Client: A tryptophan on one of the target's strands stands out in this site, among hydrophobic and acidic neighbors. The target is an ABM domain-containing protein from Stachybotrys.

Target sequence: MPVTEYALMQLRDSYDELDFLEVVMQCQEAQDDWVRLNQPHTMHTSSMANLSTIYIDKSHPRHLLITAPWDSPEAHGEWIKSEDNQHAFANLSQFLAHGPHSTVLFHLEHIGTHQQLQDEFDGESHVNVCRMTVKSSQKQEVEKVYRTLQEDVYKKNTRPRIWAGWRIETSGDEEDIVIFWSSKVAEEQLTDLLALSDQKDRRSVSWIV

Starting minibinder: MLSAELRELIAEQQFILKKELRPDLSSLRQQGDKNREIRKEKLEPALESFQRRWATIVDQFDEMDEMREAELDDEDD

A model of the two together, with the target as the first chain:
Amino acid sequence: MPVTEYALMQLRDSYDELDFLEVVMQCQEAQDDWVRLNQPHTMHTSSMANLSTIYIDKSHPRHLLITAPWDSPEAHGEWIKSEDNQHAFANLSQFLAHGPHSTVLFHLEHIGTHQQLQDEFDGESHVNVCRMTVKSSQKQEVEKVYRTLQEDVYKKNTRPRIWAGWRIETSGDEEDIVIFWSSKVAEEQLTDLLALSDQKDRRSVSWIV
Amino acid sequence: MLSAELRELIAEQQFILKKELRPDLSSLRQQGDKNREIRKEKLEPALESFQRRWATIVDQFDEMDEMREAELDDEDD
């Protein structure tokens, strides 16, 4: 089942920003090279683009957000276990904070037919992201509200400019939905959807590469 | 919704834009080698310019796609 990686990592309070950007770009290229060699159909719809899209939440403490499409969680796991990933991550880790909650990694199943998040936000320098927790009994209602919103946003834009997915690593009677939307989407349009949960992690992120 | 060919062209333009970013970063390192704060102050405008150029490219492709769809509608007779 195709999925979208959601990797949120806390950054250190102080680091050389030029060194950071160069390492991030190197890690992204290493991933692209590995995927082209080992999982070539994953790059099918983005042959010249990078697999991952990388954002920064500039709020304190800063966070790095990485999203990327994978054929499955297991396919992503093959990259994570690879020597190329271990080398790339060793370089990236010098910029990361340490702690029990400094890294969040899970996978999203897209709500709808379009699978690649990056296609929705091409040209956007700022994107809103919200992870919400709801009861499993609310899942159908949340999805219905989201789909209505998606249709309304799409009618007003050349691109949909909104994307959402359900976290696949579920536990108990709770579900997590992650919603991305363009800063061009009017805030009042999100009100009904966001009101469905009082457990939210909302961020404004800046695309870097 | 953009066609697969148009999305591939957009991806090609982003690739080119990122290739152009690398020498800009190298230049910033050479210019600001002695003062981290000056490097930081110059890096932010460079990234904003990179982002604006990307947004402009995407807007141009969106306009081309809108014109193409309008032409297809006009040929319905």

How do they meet?

Consultant: Two binder helices cover the site. The second lies against that tryptophan, the target's Trp207, while the first reaches the target's Met25 and Met48. All structures and binding effects here are computed estimates, which only experiments could confirm.

Client: The first trial puts lysine in place of the binder's Arg22.

Consultant: Predicted affinity is higher, making this the running best. On the first helix, lysine keeps arginine's packing against the target's Met25 and its salt bridge to Glu29. A flexible, positive side chain suits both partners, though unchanged contacts leave the gain unexplained.

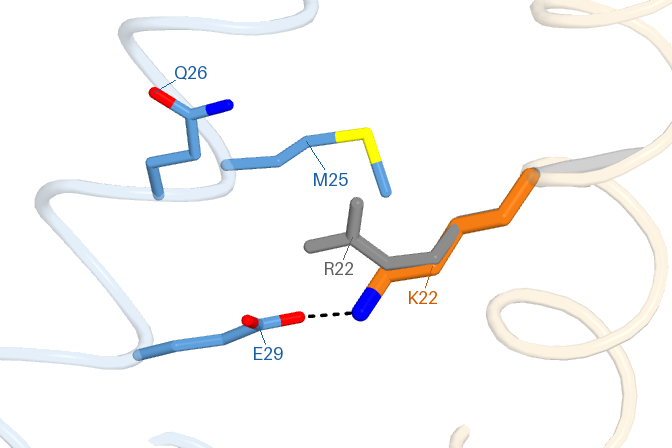
Lysine in place of binder Arg22 near Met25, Gln26 and Glu29, with the old side chain gray, the new orange and target residues blue. Throughout, dashed lines are the polar contacts of just the one model drawn; the text goes by what most predictions agree on, which may be fewer bonds.

Client: What about alanine in place of Lys40, threonine in place of Leu43 and asparagine in place of Asp77?

Consultant: Predicted affinity is much lower, with no reliable binding arrangement. In the running best, the second helix's Lys40 pairs with the target's Glu17, and Leu43 rests against Glu17 and Leu18. Shorter side chains could forfeit both interactions, but their effects cannot be separated here.

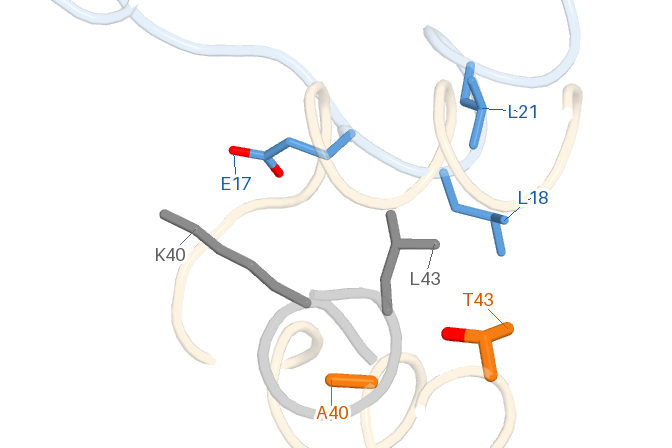
Alanine at binder position 40 and threonine at 43, near target Glu17, Leu18 and Leu21.

Client: And threonine in place of Leu43, phenylalanine in place of Trp54 and asparagine in place of Asp77?

Consultant: Again predicted affinity is far lower, and the binder's placement is uncertain. Trp54, on the second helix, ordinarily covers the target's Asp122, Gly123 and Trp207. Phenylalanine offers a smaller ring, but any of the replacements could be responsible.

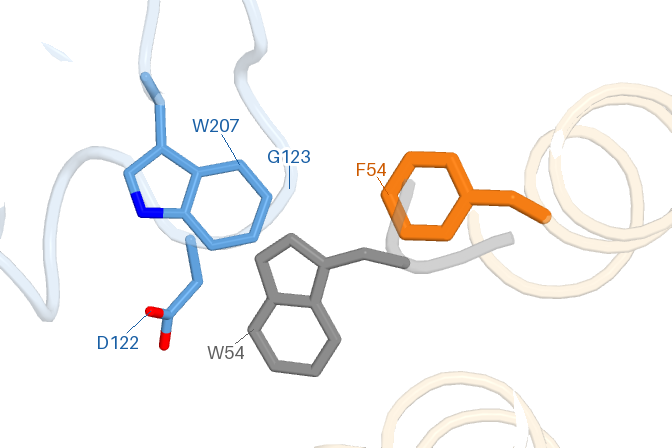
Phenylalanine in place of binder Trp54, near target Asp122, Gly123 and Trp207.

Client: Suppose it is just threonine in place of Leu43 and asparagine in place of Asp77.

Consultant: That pair also gives much lower predicted affinity and no dependable complex, so the losses need no change at Lys40 or Trp54. Threonine, short and polar, may cover the target's Leu18 poorly, but the terminal replacement remains a suspect too.

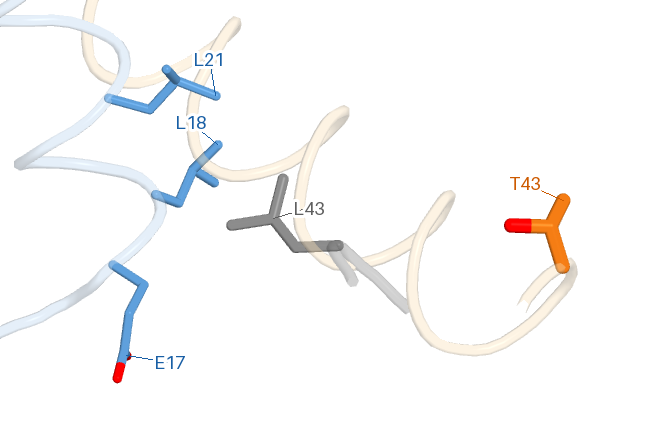
Threonine in place of binder Leu43, near target Glu17, Leu18 and Leu21.

Client: Next come phenylalanine in place of Ala11, tryptophan in place of Glu12 and tyrosine in place of Phe50.

Consultant: Predicted affinity is sharply lower, without a settled pose. The original binder residues touch the target's Ala49, Met48 and Trp207, respectively. Every replacement adds bulk, so crowding is plausible, though its location is unknown.

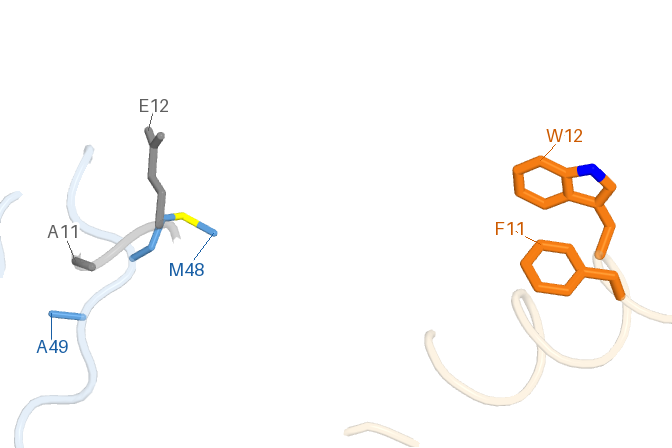
Phenylalanine at binder position 11 and tryptophan at 12, near target Met48 and Ala49.

Client: How about lysine in place of Gln14 with threonine in place of Leu43?

Consultant: The predicted affinity is far lower, and no convincing complex forms. The first helix's Gln14 only grazes the target's Asn50 and Trp207. Lysine adds charge there, but threonine's presence prevents a verdict on it.

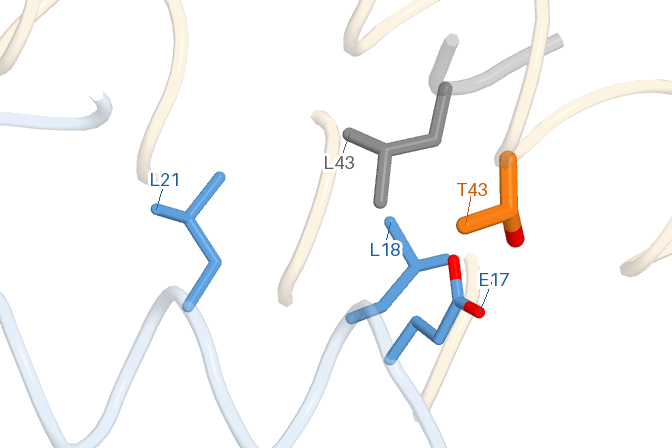
Threonine in place of binder Leu43, beside target Glu17, Leu18 and Leu21.

Client: What does lysine in place of Arg39 do?

Consultant: It leaves predicted affinity much lower and the pose unresolved. Arg39, on the second helix, forms a salt bridge with the target's Asp16. Lysine keeps the charge, so arginine's reach and broader hydrogen-bonding group may matter here.

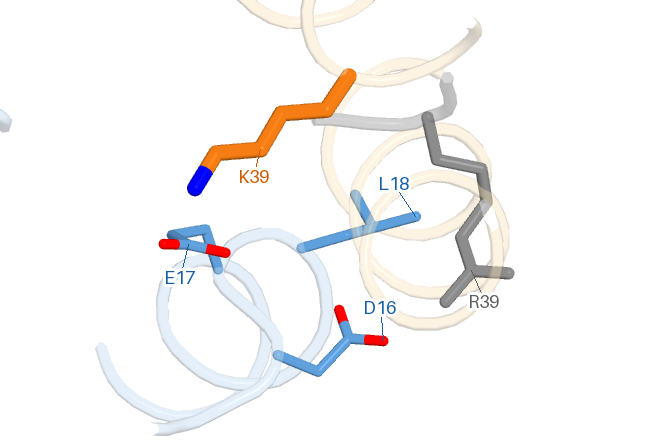
Lysine in place of binder Arg39, near target Asp16, Glu17 and Leu18.

Client: And asparagine in place of Asp77, alone?

Consultant: Predicted affinity is far lower, with no trustworthy pose. This removes a negative charge from the binder's last residue, which has no lasting target contact, so contacts cannot explain it. It also clouds the earlier combinations containing this replacement.

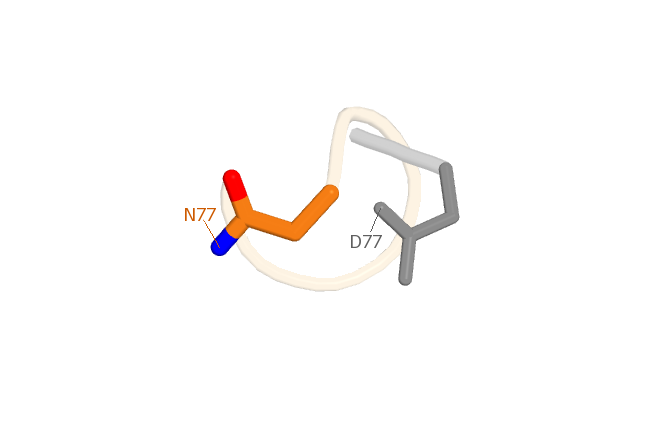
Asparagine in place of binder Asp77, with no target residue close enough to draw.

Client: Consider methionine in place of Phe15 and histidine in place of Trp54.

Consultant: Together they give much lower predicted affinity and no clear placement. The binder's Phe15 normally leans on the target's Met48, and Trp54 on Trp207. Losing one ring and making the other smaller and more polar could weaken either patch.

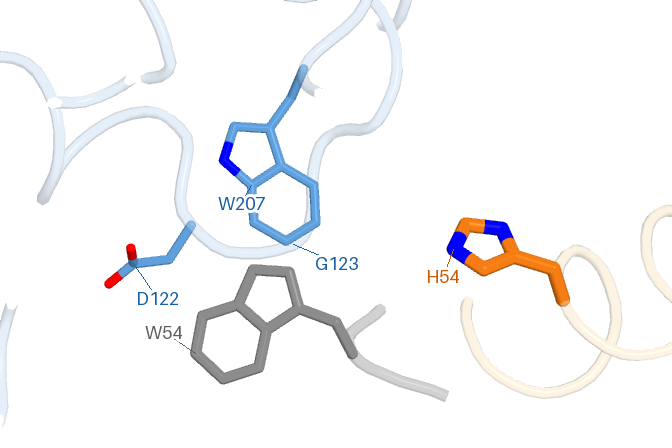
Histidine in place of binder Trp54, near target Asp122, Gly123 and Trp207.

Client: What of valine in place of Arg29, isoleucine in place of Leu43 and leucine in place of Ala55?

Consultant: Predicted affinity ends up far lower, without a credible pose. Valine cannot reproduce the salt bridges from the first helix's Arg29 to the target's Asp19 and Glu22. Isoleucine might also fit the target's Leu18 differently, and leucine might crowd its Gly123. None is tested alone.

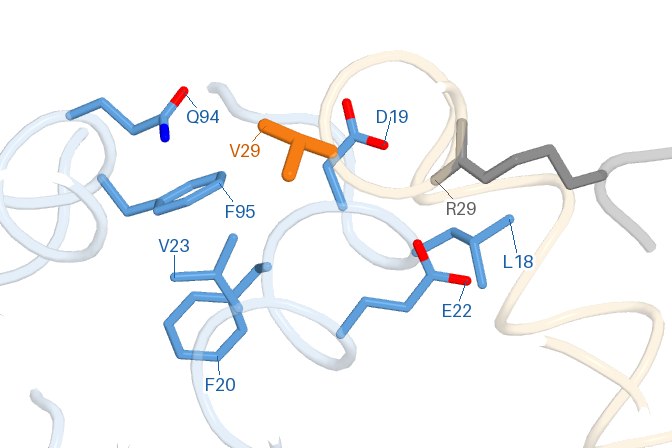
Valine in place of binder Arg29, with target residues including Leu18, Asp19 and Glu22.

Client: Now tryptophan in place of Glu8 and phenylalanine in place of Lys40.

Consultant: Here predicted affinity is much lower, and the docking is uncertain. The binder's Glu8 only brushes the target's Ser46, while Lys40 pairs with Glu17. Bulk near that loop or loss of the charge pair could contribute.

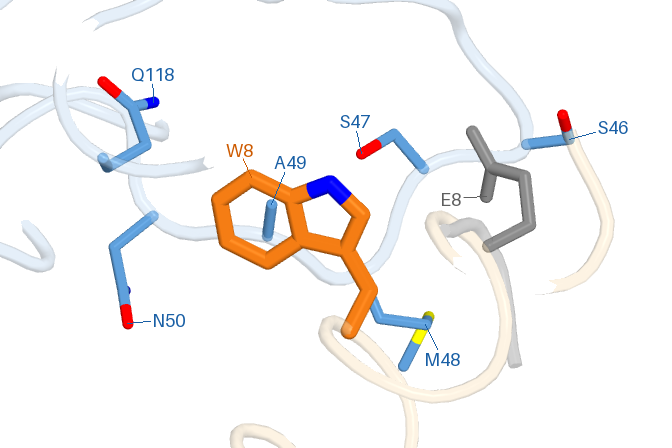
Tryptophan in place of binder Glu8, near the target loop from Ser46 to Asn50.

Client: What happens with aspartate in place of Glu66?

Consultant: Predicted affinity is lower, although the second helix's faint contact with the target's Thr158 becomes a hydrogen bond. Elsewhere, the binder's Glu44 approaches the like-charged target Glu17, and Arg36 loses its hydrogen bond to the target's Tyr15 backbone. Those costs may outweigh the new bond.

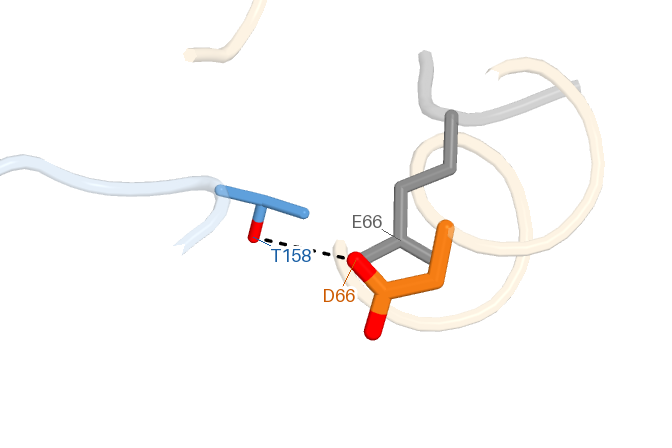
Aspartate in place of binder Glu66, near target Thr158.

Client: Take glutamate in place of Ile16, phenylalanine in place of Trp54 and asparagine in place of Asp77.

Consultant: Predicted affinity is higher, and all three enter the running best. Phe54 still covers the target's Asp122, Gly123 and Trp207, while binder residues 16 and 77 make no steady contact. The binder's Arg39 gains packing on the target's Leu18, and Gln51 a hydrogen bond to its Ile208 backbone. No single replacement earns the credit, and asparagine's effect evidently depends on context.

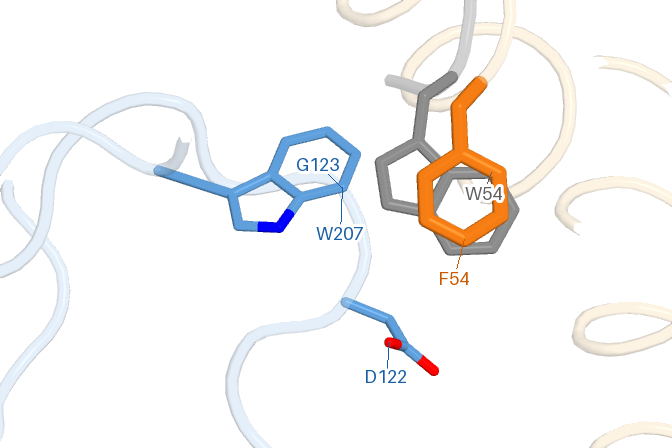
Phenylalanine in place of binder Trp54, beside target Asp122, Gly123 and Trp207.

Client: How does leucine in place of Glu12 fare?

Consultant: Its predicted affinity is lower. Glutamate lies against the target's Met48, whereas leucine scarcely reaches it, despite being more hydrophobic. The binder's Arg36 gains contacts, but Met1, Leu2 and Arg39 lose some, suggesting a shifted fit.

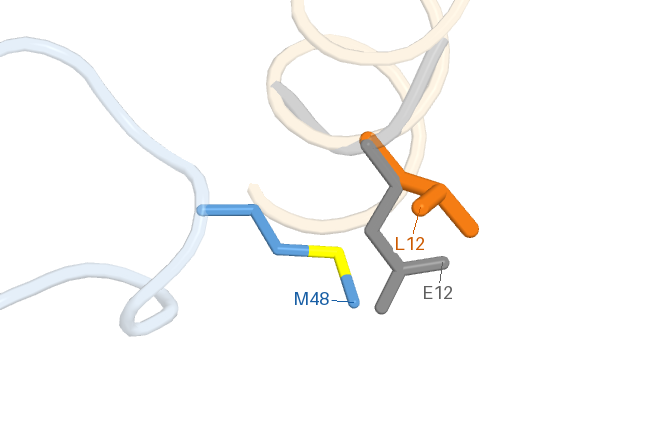
Leucine in place of binder Glu12, near target Met48.

Client: And methionine in place of Leu2 with asparagine in place of Lys18?

Consultant: Predicted affinity is far lower, with no secure pose. The binder's Leu2 ordinarily touches the target's Arg159, and the first helix's Lys18 hydrogen-bonds to Gln28 and Asn50 while resting on Val209. Asparagine may be too short for that span, though it is not tested alone.

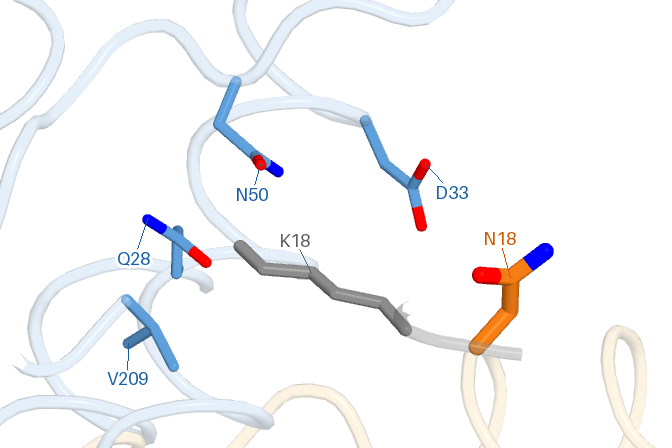
Asparagine in place of binder Lys18, near target Gln28, Asp33, Asn50 and Val209.

Client: What about threonine in place of Leu43, by itself?

Consultant: Much lower predicted affinity results, again without a reliable complex. This isolates the replacement, suggesting that leucine's size and shape matter against the target's Glu17 and Leu18. Every variant carrying threonine or isoleucine here, both branched near the backbone, fares poorly.

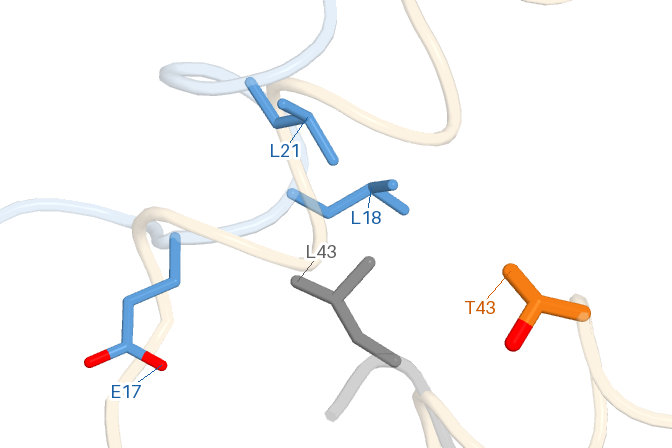
Threonine in place of binder Leu43, with target Glu17, Leu18 and Leu21.

Client: Then glutamine in place of Pro23 and threonine in place of Asp76?

Consultant: Predicted affinity is higher, so both join the running best. Neither position steadily touches the target, before or after. Removing proline may regularize the first helix, but the pair is not separated. The binder's Leu47 and Phe50 gain packing on the target's Ile208 and Val209, respectively, while Leu2 and Arg39 lose some.

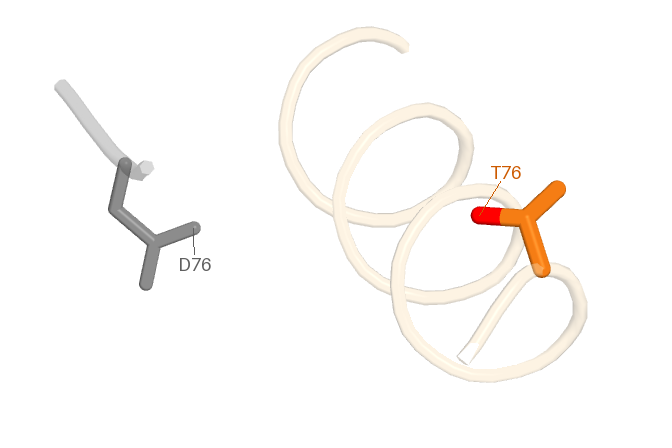
Threonine in place of binder Asp76, with no target residue close enough to draw.

Client: And glycine in place of Met1?

Consultant: Predicted affinity is essentially unchanged, and methionine stays. It only skims the target's Tyr154 and Thr158, so losing that contact apparently costs little.

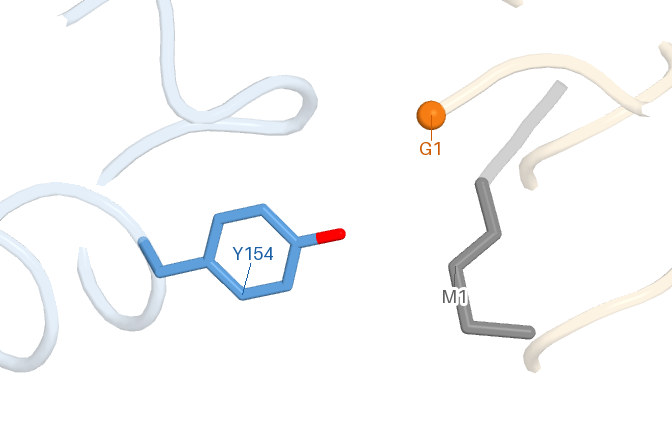
Glycine in place of binder Met1, near target Tyr154.

Client: Which design is best overall?

Consultant: The one carrying Glu16, Lys22, Gln23, Phe54, Thr76 and Asn77. Its predicted affinity is far higher than the starting design's, with a confidently modelled interface.

Final sequence: MLSAELRELIAEQQFELKKELKQDLSSLRQQGDKNREIRKEKLEPALESFQRRFATIVDQFDEMDEMREAELDDETN

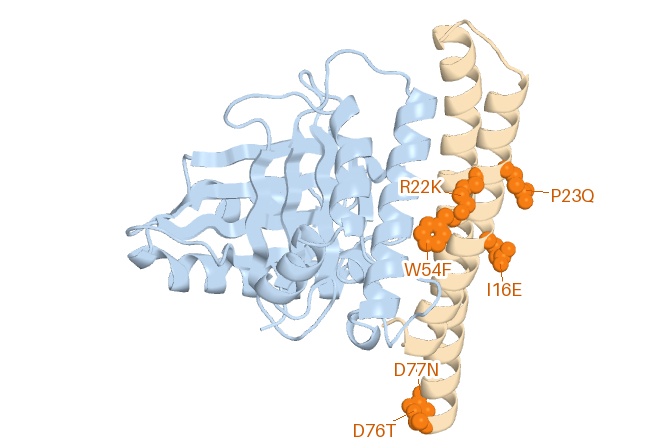
The final complex, with the target pale blue, the binder pale orange and side chains differing from the start as orange spheres.

Client: What does this target want from a binder?

Consultant: The predictions favor hydrophobic packing bordered by charge pairs. Single replacements support leucine at binder position 43 against the target's Glu17 and Leu18, arginine at 39 for Asp16, lysine at 22 for Met25 and Glu29, and glutamate at 12 and 66.

Other preferences rest on modelled contacts and combined replacements. They include aromatic rings at binder positions 50 and 54 around the target's Trp207, Phe15 on its Met48, and small residues at 11 and 55. The binder's Lys18 and Gln51 supply hydrogen bonds, while Arg7, Arg29 and Asp62 meet opposite charges.

The predictions argue against threonine at 43, lysine at 39, and adding several bulky rings at once. Even residues away from the interface can shift predicted affinity, so each replacement is best judged within its whole sequence.